Mutating a minibinder against PncC

The target is the bacterial nicotinamide-nucleotide amidohydrolase PncC: MSLNLTPDMVARVMTLADRLNQQGWHMGTAESCTGGGIAHTLTELAGASSWFTGGIVAYSNAVKQDVLNVRTDDLAKYGAVSEPVVAQMAGGALRTLGVNCSIAVSGIAGPGGATAEKPVGTVCIAWGWRDGVGTTFVRTVTRHFEGDRAAIRQQTIAAGLDGLIRVCELNKLNVPVPAHVFED

The starting design was a 63-residue minibinder: PVSEERLQKIIDRHGFEIVEVLDKPKRIYKLRDKKTGKPVHLYAEEKPLIFDLGEGEYIIVDL

The two are predicted to dock like this:
């Protein structure tokens, strides 16, 4: 199943756009398992160029390394579907795209690709944002989504958008953004 | 590689302190958050600097 823009997903994009515009923020993405589905979803809303700068589809380890500067040793040690790797993807997107905040995703959408420790549906998500002095804050979670490949990708997109909305809301209030905010 | 002086300023700016420095096989800084007492691990790589605060929290500093 291709992209599914349900009313709920449209509402997420509209809410996120509003939060970004209120802060004068631009966002970017670094996507592996979603294959560009986040960027596609975001750009279904007219006027996205005022808050969405771009995305990197880092489907291979080489793109993660060469474009997003993910450390080779961390890919070897933790694998591409891991919180240290997805955190670096989020930071790399901020740096490469010159944006205020980012969503990064890396996971196993299936039907193959599972390991004993990382079954199909394992998805790591990171949200990155910057202060004005070059410090990047990143929060990561690991989620275990159910369903087929299309369902896992759609849930990943939704979780990515929901988490970034939370980042925008807490940042506007000058409230720290602890990692547990992104848990279900 | 980042100079030790610049690294110390960055560590100080974030309210961390150095607890231990290991040199082998890579340079690893074990830090402590002075406000919370919790450990912070600085990944022993050159750029960007990655501070692992645990529980899915990171700080990344571009140089």
């Amino acid at each position: 199943m291709s992209l599914n823009l349900t009313p709920d997903m449209v509402a997420r994009v509209m809410t996120l756009a509003d939060r970004l515009n209120q802060q004068g923020w631009h966002m970017g993405t670094a996507e592996s398992c979603t294959g560009g589905g986040i960027a596609h979803t975001l750009t279904e809303l007219a006027g996205a160029s005022s808050w969405f700068t771009g995305g990197i589809v880092a489907y291979s380890n080489a793109v993660k390394q060469d474009v997003l500067n993910v450390r080779t040793d961390d890919l070897a040690k933790y694998g591409a579907v891991s919180e240290p790797v997805v955190a670096q993807m989020a930071g790399g997107a901020l740096r490469t795209l010159g944006v205020n905040c980012s969503i990064a995703v890396s996971g196993i959408a299936g039907p193959g690709g599972a390991t004993a420790e990382k079954p199909v549906g394992t998805v790591c998500i990171a949200w990155g944002w910057r202060d004005g002095v070059g410090t990047t804050f990143v929060r990561t979670v690991t989620r275990h989504f159910e369903g087929d490949r299309a369902a896992i990708r759609q849930q990943t997109i939704a979780a990515g958008l929901d988490g970034l909305i939370r980042v925008c809301e807490l940042n506007k209030l000058n409230v720290p953004v602890p990692a547990h905010v992104f848990e279900d | 590689p980042v100079s030790e002086e610049r690294l110390q300023k960055i560590i100080d700016r974030h309210g961390f302190e150095i607890v231990e420095v290991l040199d082998k096989p890579k340079r690893i800084y074990k830090l402590r958050d002075k406000k919370t007492g919790k450990p912070v691990h600085l990944y022993a790589e050159e750029k960007p600097l990655i501070f692992d605060l645990g529980e899915g929290e990171y700080i990344i500093v571009d140089l």

All structures and binding effects described here were computed, not measured.

The first mutant put phenylalanine in place of the binder's Tyr43 and arginine in place of Glu55. The old residues only grazed the target's Arg71 and Ala179, respectively. Predicted binding was essentially unchanged, and the starting design remained the parent. Phe43 brushed the target's Asp74, Arg55 stayed at the edge of Ala179, and the binder's Gly56 lost one hydrogen bond to the target's Thr140. Both side chains were probably too peripheral to matter much.

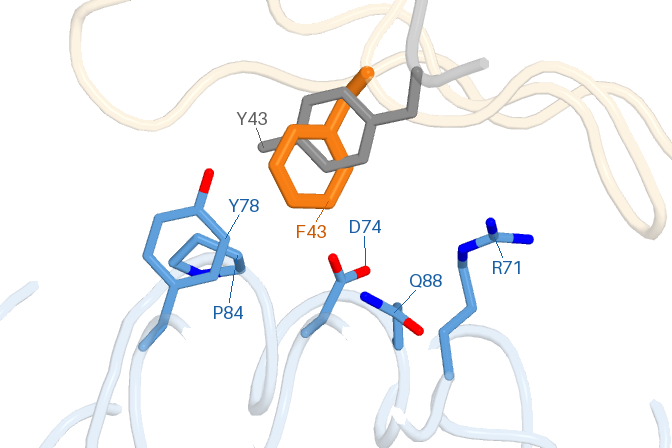
Phenylalanine in place of Tyr43 near Arg71 and Asp74, with the old side chain gray, the new one orange and target residues blue. Throughout, dashed lines are the polar contacts of just the one model drawn; the text counts only contacts that most of the models share.

Next came tryptophan in place of Tyr58, a strand residue that lay against the target's Pro84, Ala87 and Thr140 and paired its backbone with Val138. Predicted affinity rose, and this mutant became the parent. Trp58 kept those contacts, added packing against the target's Glu83 and Val138, and hydrogen-bonded to Thr140, although Gly56 again lost a bond to that threonine. The larger ring may have covered this patch between helix and strand more fully.

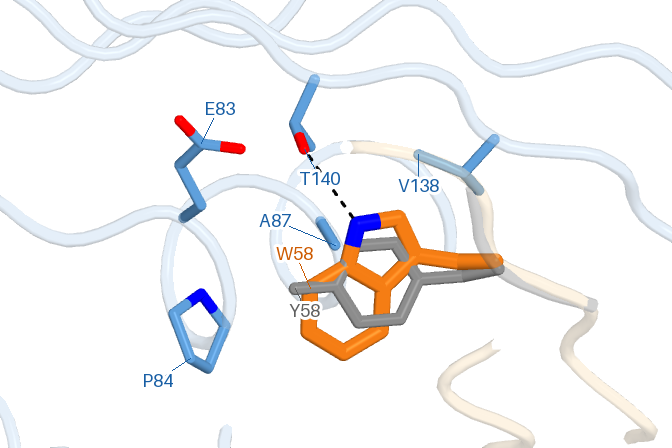
Tryptophan in place of Tyr58, with the target's Glu83, Pro84, Ala87, Val138 and Thr140.

Isoleucine was then tried in place of Lys47, a loop residue whose backbone hydrogen-bonded to the target's Asn69. The mutation was expected to hurt badly and was dropped. No reliable binding arrangement emerged, leaving no new contacts to interpret. A branched, hydrophobic side chain may suit this loop poorly.

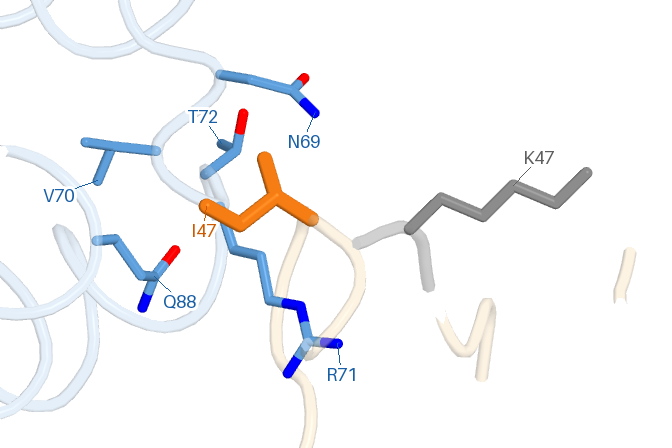
Isoleucine in place of Lys47, overlaid on the parent's pose near the target's Asn69 and Arg71.

Glycine in place of Glu55 removed a side chain that scarcely reached the target's Ala179. Predicted affinity held about level, and the parent stayed. Gly55 made the same glancing contact. With the earlier arginine, this suggested that position 55 cared little about size or charge.

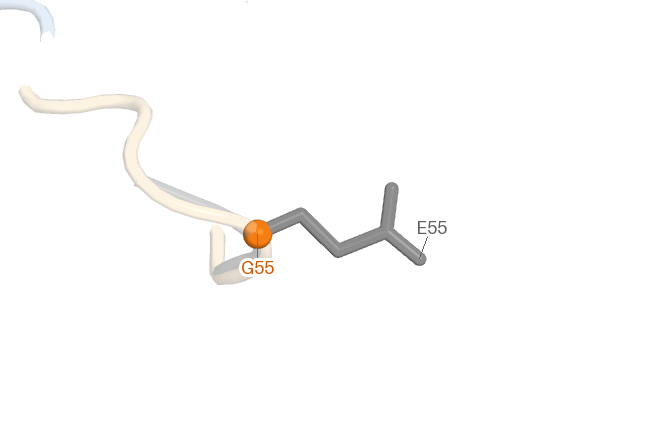
Glycine in place of Glu55, with no target residue near enough to draw.

Another mutant combined phenylalanine in place of Tyr43 with valine in place of Pro48. In the parent, both old residues hydrogen-bonded through their backbones to the target's Arg71. Predicted binding improved, and both mutations were carried forward. Phe43 now packed against Arg71, Val48 just touched the target's Asn69, and the binder's Glu45 gained a salt bridge to Arg71, while its Ile60 lost packing with the target's Thr136. An aromatic ring and a carboxylate make good partners for arginine, which may explain the gain, but neither mutation was tested alone.

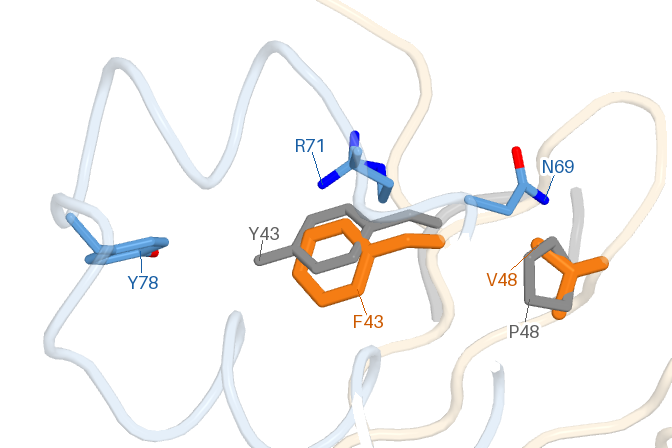
Phenylalanine in place of Tyr43 and valine in place of Pro48, with the target's Asn69, Arg71 and Tyr78.

Isoleucine in place of Lys47 was tried on this new parent, where the lysine had no consistent contact with the target. Predicted affinity fell steeply, and the lysine was retained. Ile47 did pack against the target's Asn69, so the contacts do not explain the loss. Lysine may matter for the loop's shape or its exposure to water.

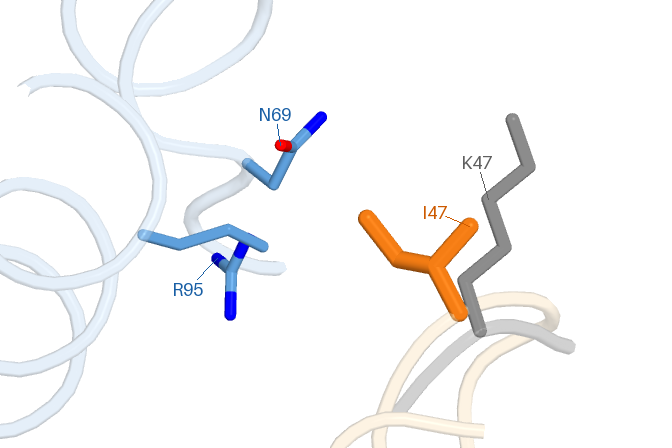
Isoleucine in place of Lys47, with the target's Asn69 and Arg95.

In the same loop, tryptophan was put in place of Glu45, which both leaned on the target's Arg71 and formed a salt bridge with it. Predicted binding was greatly reduced, so the parent stood. Trp45 packed against the target's Asn69, Val70 and Arg71 and hydrogen-bonded to Asn69, but the salt bridge was gone. The added surface apparently could not make up for the charge pair.

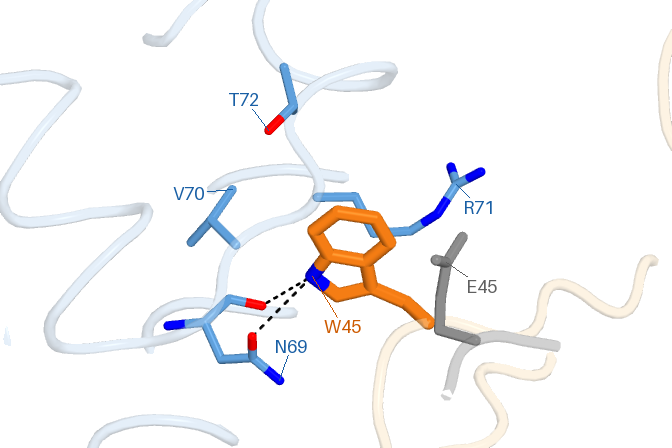
Tryptophan in place of Glu45, beside the target's Asn69, Val70 and Arg71.

Serine in place of Ile59 altered a strand residue that rested on the target's Phe137. This was expected to hurt considerably and was not kept. Ser59 left the phenylalanine and only skimmed the target's Thr135 and Thr136, though the binder's Asp62 gained packing against the target's Arg95. A small polar side chain probably could not cover the aromatic ring, and serine also favors a strand less than isoleucine does.

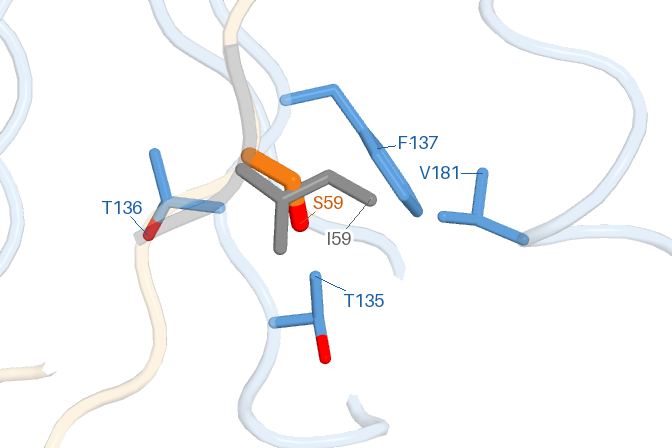
Serine in place of Ile59, with the target's Thr135, Thr136 and Phe137.

The next mutant carried methionine in place of Ile50, which touched the target's Arg71 and Gln88, and tyrosine in place of Glu57, which lay along the target's Arg139. Predicted affinity fell, and neither was adopted. Met50 kept only Gln88, and the binder's Phe43 also lost its packing with Arg71. Tyr57 contacted the target's Arg139 and Val177, while Gly56 and Ile60 of the binder regained their earlier contacts. Looser packing around Arg71 or the loss of an acid near Arg139 could each have been responsible.

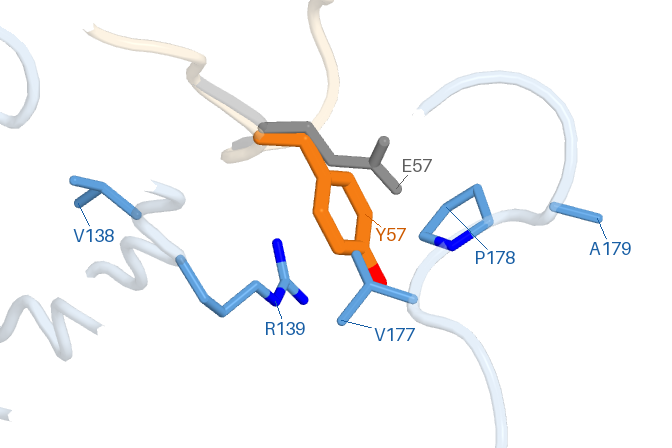
Tyrosine in place of Glu57, with the target's Arg139 and Val177.

Arginine was then placed at two acidic positions: in place of Glu57, beside the target's Arg139, and in place of Asp62, which formed salt bridges with the target's Arg95 and Arg130. Predicted binding dropped sharply, and the mutant was set aside. The complex could not be modelled with confidence. Repulsion from the target's arginines is a likely cause, although the two mutations' shares cannot be separated.

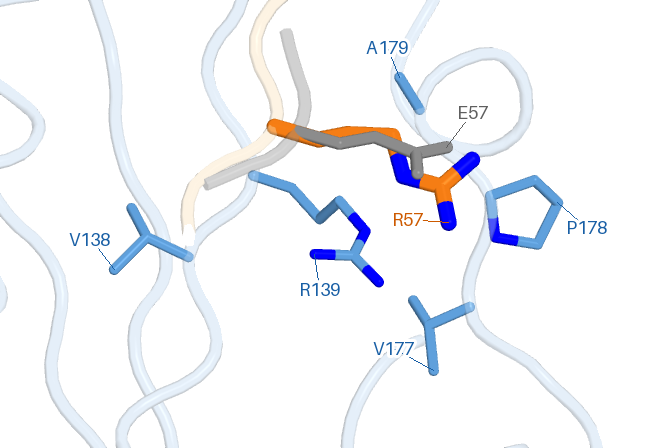
Arginine in place of Glu57, overlaid on the parent's pose near the target's Arg139 and Val177.

Glutamate in place of Asp62 lengthened the acid that bridged the target's Arg95 and Arg130. Predicted binding was reduced, and aspartate stayed. Glu62 packed and paired with Arg95 but no longer bridged to Arg130, while the binder's Ile60 recovered its packing with Thr136. Since the charge was the same, the shorter side chain probably positioned its carboxylate better for serving both arginines.

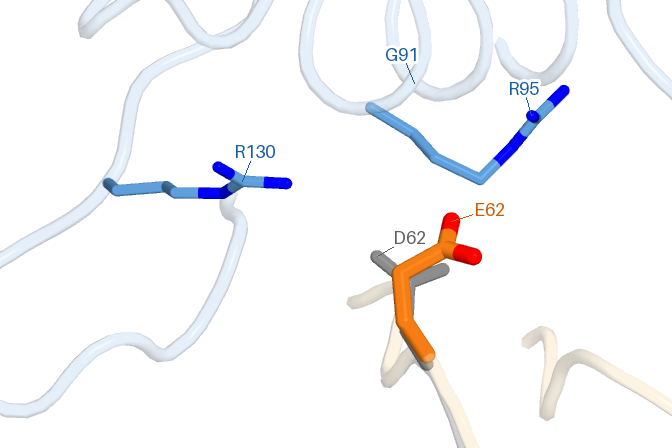
Glutamate in place of Asp62, with the target's Arg95 and Arg130.

Leucine in place of Glu57 was combined with methionine in place of Trp58. The glutamate had touched the target's Arg139, and the tryptophan had spanned Glu83, Pro84, Ala87, Val138 and Thr140. A large fall in predicted affinity followed, leaving the parent in place. Leu57 still touched Arg139, but Met58 kept only the backbone bond to Val138. The binder shifted, losing its Lys26 salt bridge to the target's Asp73 and the packing of Phe43 and Glu45 against Arg71. Removing the ring may have unseated it, though the missing acid could also have contributed.

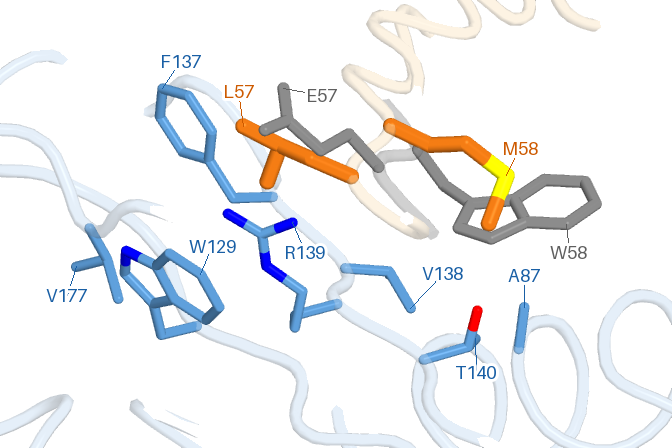
Methionine in place of Trp58 and leucine in place of Glu57, with the target's Ala87, Val138, Arg139 and Thr140.

Lysine in place of Pro25 changed a loop residue with no lasting contact to the target. The mutation was expected to help, and it became part of the parent. Lys25 made no lasting contact either, so any benefit was presumably indirect, perhaps through the loop that holds the binder's Lys26 against the target's Asp73.

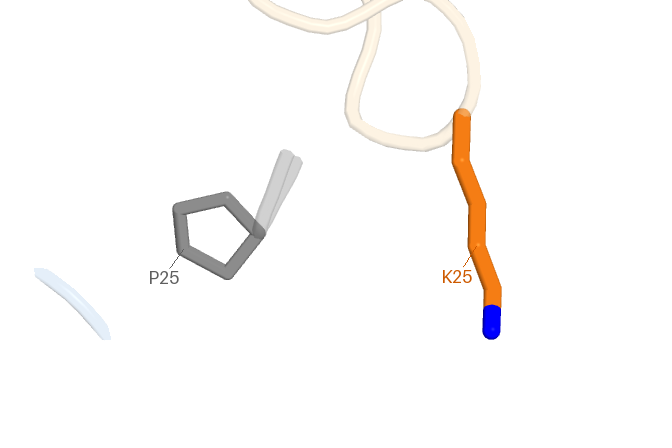
Lysine in place of Pro25, with the old binder overlaid on the new pose and no target residue near enough to draw.

Tyrosine was then put in place of Ile60, which packed against the target's Val138 and paired its backbone with Thr136. Predicted affinity declined, and isoleucine was kept. Tyr60 preserved both contacts, added packing with the target's Ala87, Gln88, Gly91 and Thr136, and hydrogen-bonded to the backbone of Ala87 and Gln88. These gains do not account for the outcome; the ring may have crowded the helix, or its hydroxyl may have been costly to bury.

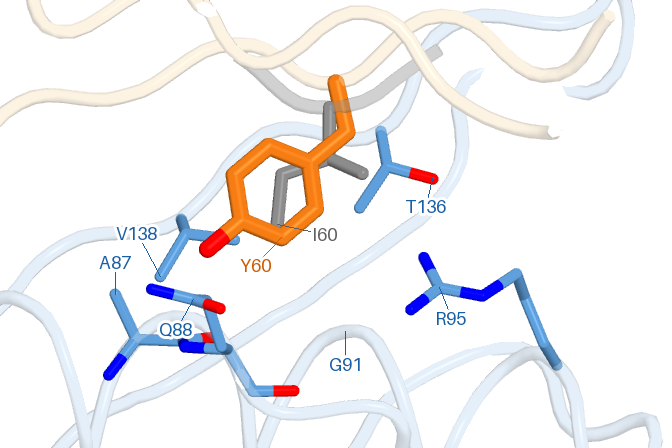
Tyrosine in place of Ile60, with the target's Ala87, Gln88, Gly91, Thr136 and Val138.

Tyrosine in place of Trp58 restored the original residue where the tryptophan covered the target's Glu83, Pro84, Ala87, Val138 and Thr140. Predicted binding was about the same, and the parent was retained. Tyr58 kept the backbone bond and the packing with Pro84, Ala87 and Thr140, but lost tryptophan's extra contacts. The earlier advantage of tryptophan therefore seems to have depended on the surrounding sequence, and here either ring served.

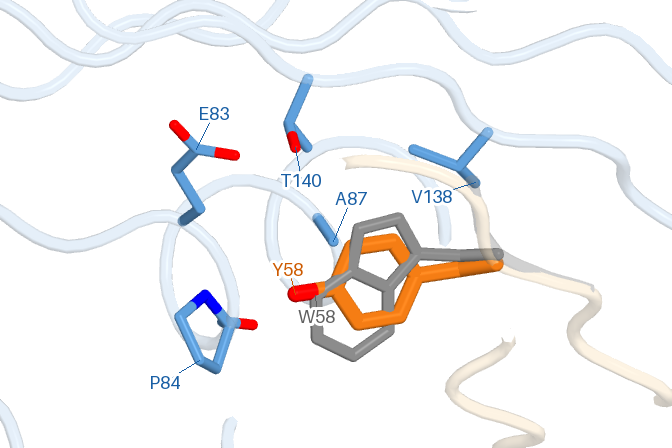
Tyrosine in place of Trp58, with the target's Glu83, Pro84, Ala87, Val138 and Thr140.

The best design carried Lys25, Phe43, Val48 and Trp58, with a confidently modelled interface and predicted binding far better than at the start. Its sequence was: PVSEERLQKIIDRHGFEIVEVLDKKKRIYKLRDKKTGKPVHLFAEEKVLIFDLGEGEWIIVDL

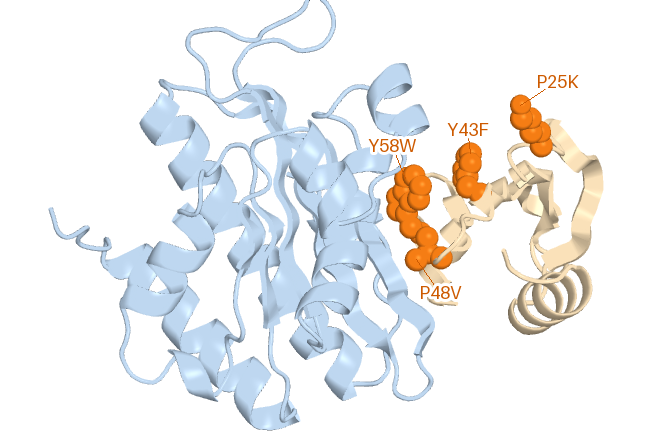
The final complex, with the target pale blue, the binder pale orange and the side chains that differ from the start as orange spheres.

For this target, the predictions favor a binder strand whose backbone pairs with the target's Thr136, Val138 and Thr140 through positions 60, 58 and 56. Along it, they favor tryptophan or tyrosine at 58 against the target's Pro84 and Ala87, a hydrophobic residue such as isoleucine at 59 over Phe137, and isoleucine over tyrosine at 60. Position 62 did best with aspartate, which reached both Arg95 and Arg130. Glutamate at 57, beside the target's Arg139, is the safer choice, although it was never replaced alone.

Around the target's Arg71, the favored arrangement is the binder's Glu45 with packing from Phe43 and Ile50, and with Val48 nearby. Lys26 pairs with the target's Asp73, and lysine was preferred at 25 and 47 without clear support from contacts, whereas position 55 was tolerant. The predictions argue against placing positive charge opposite the target's arginines, stripping bulk from 58 or 59, and trading a salt bridge for a larger side chain simply because it touches more of the target.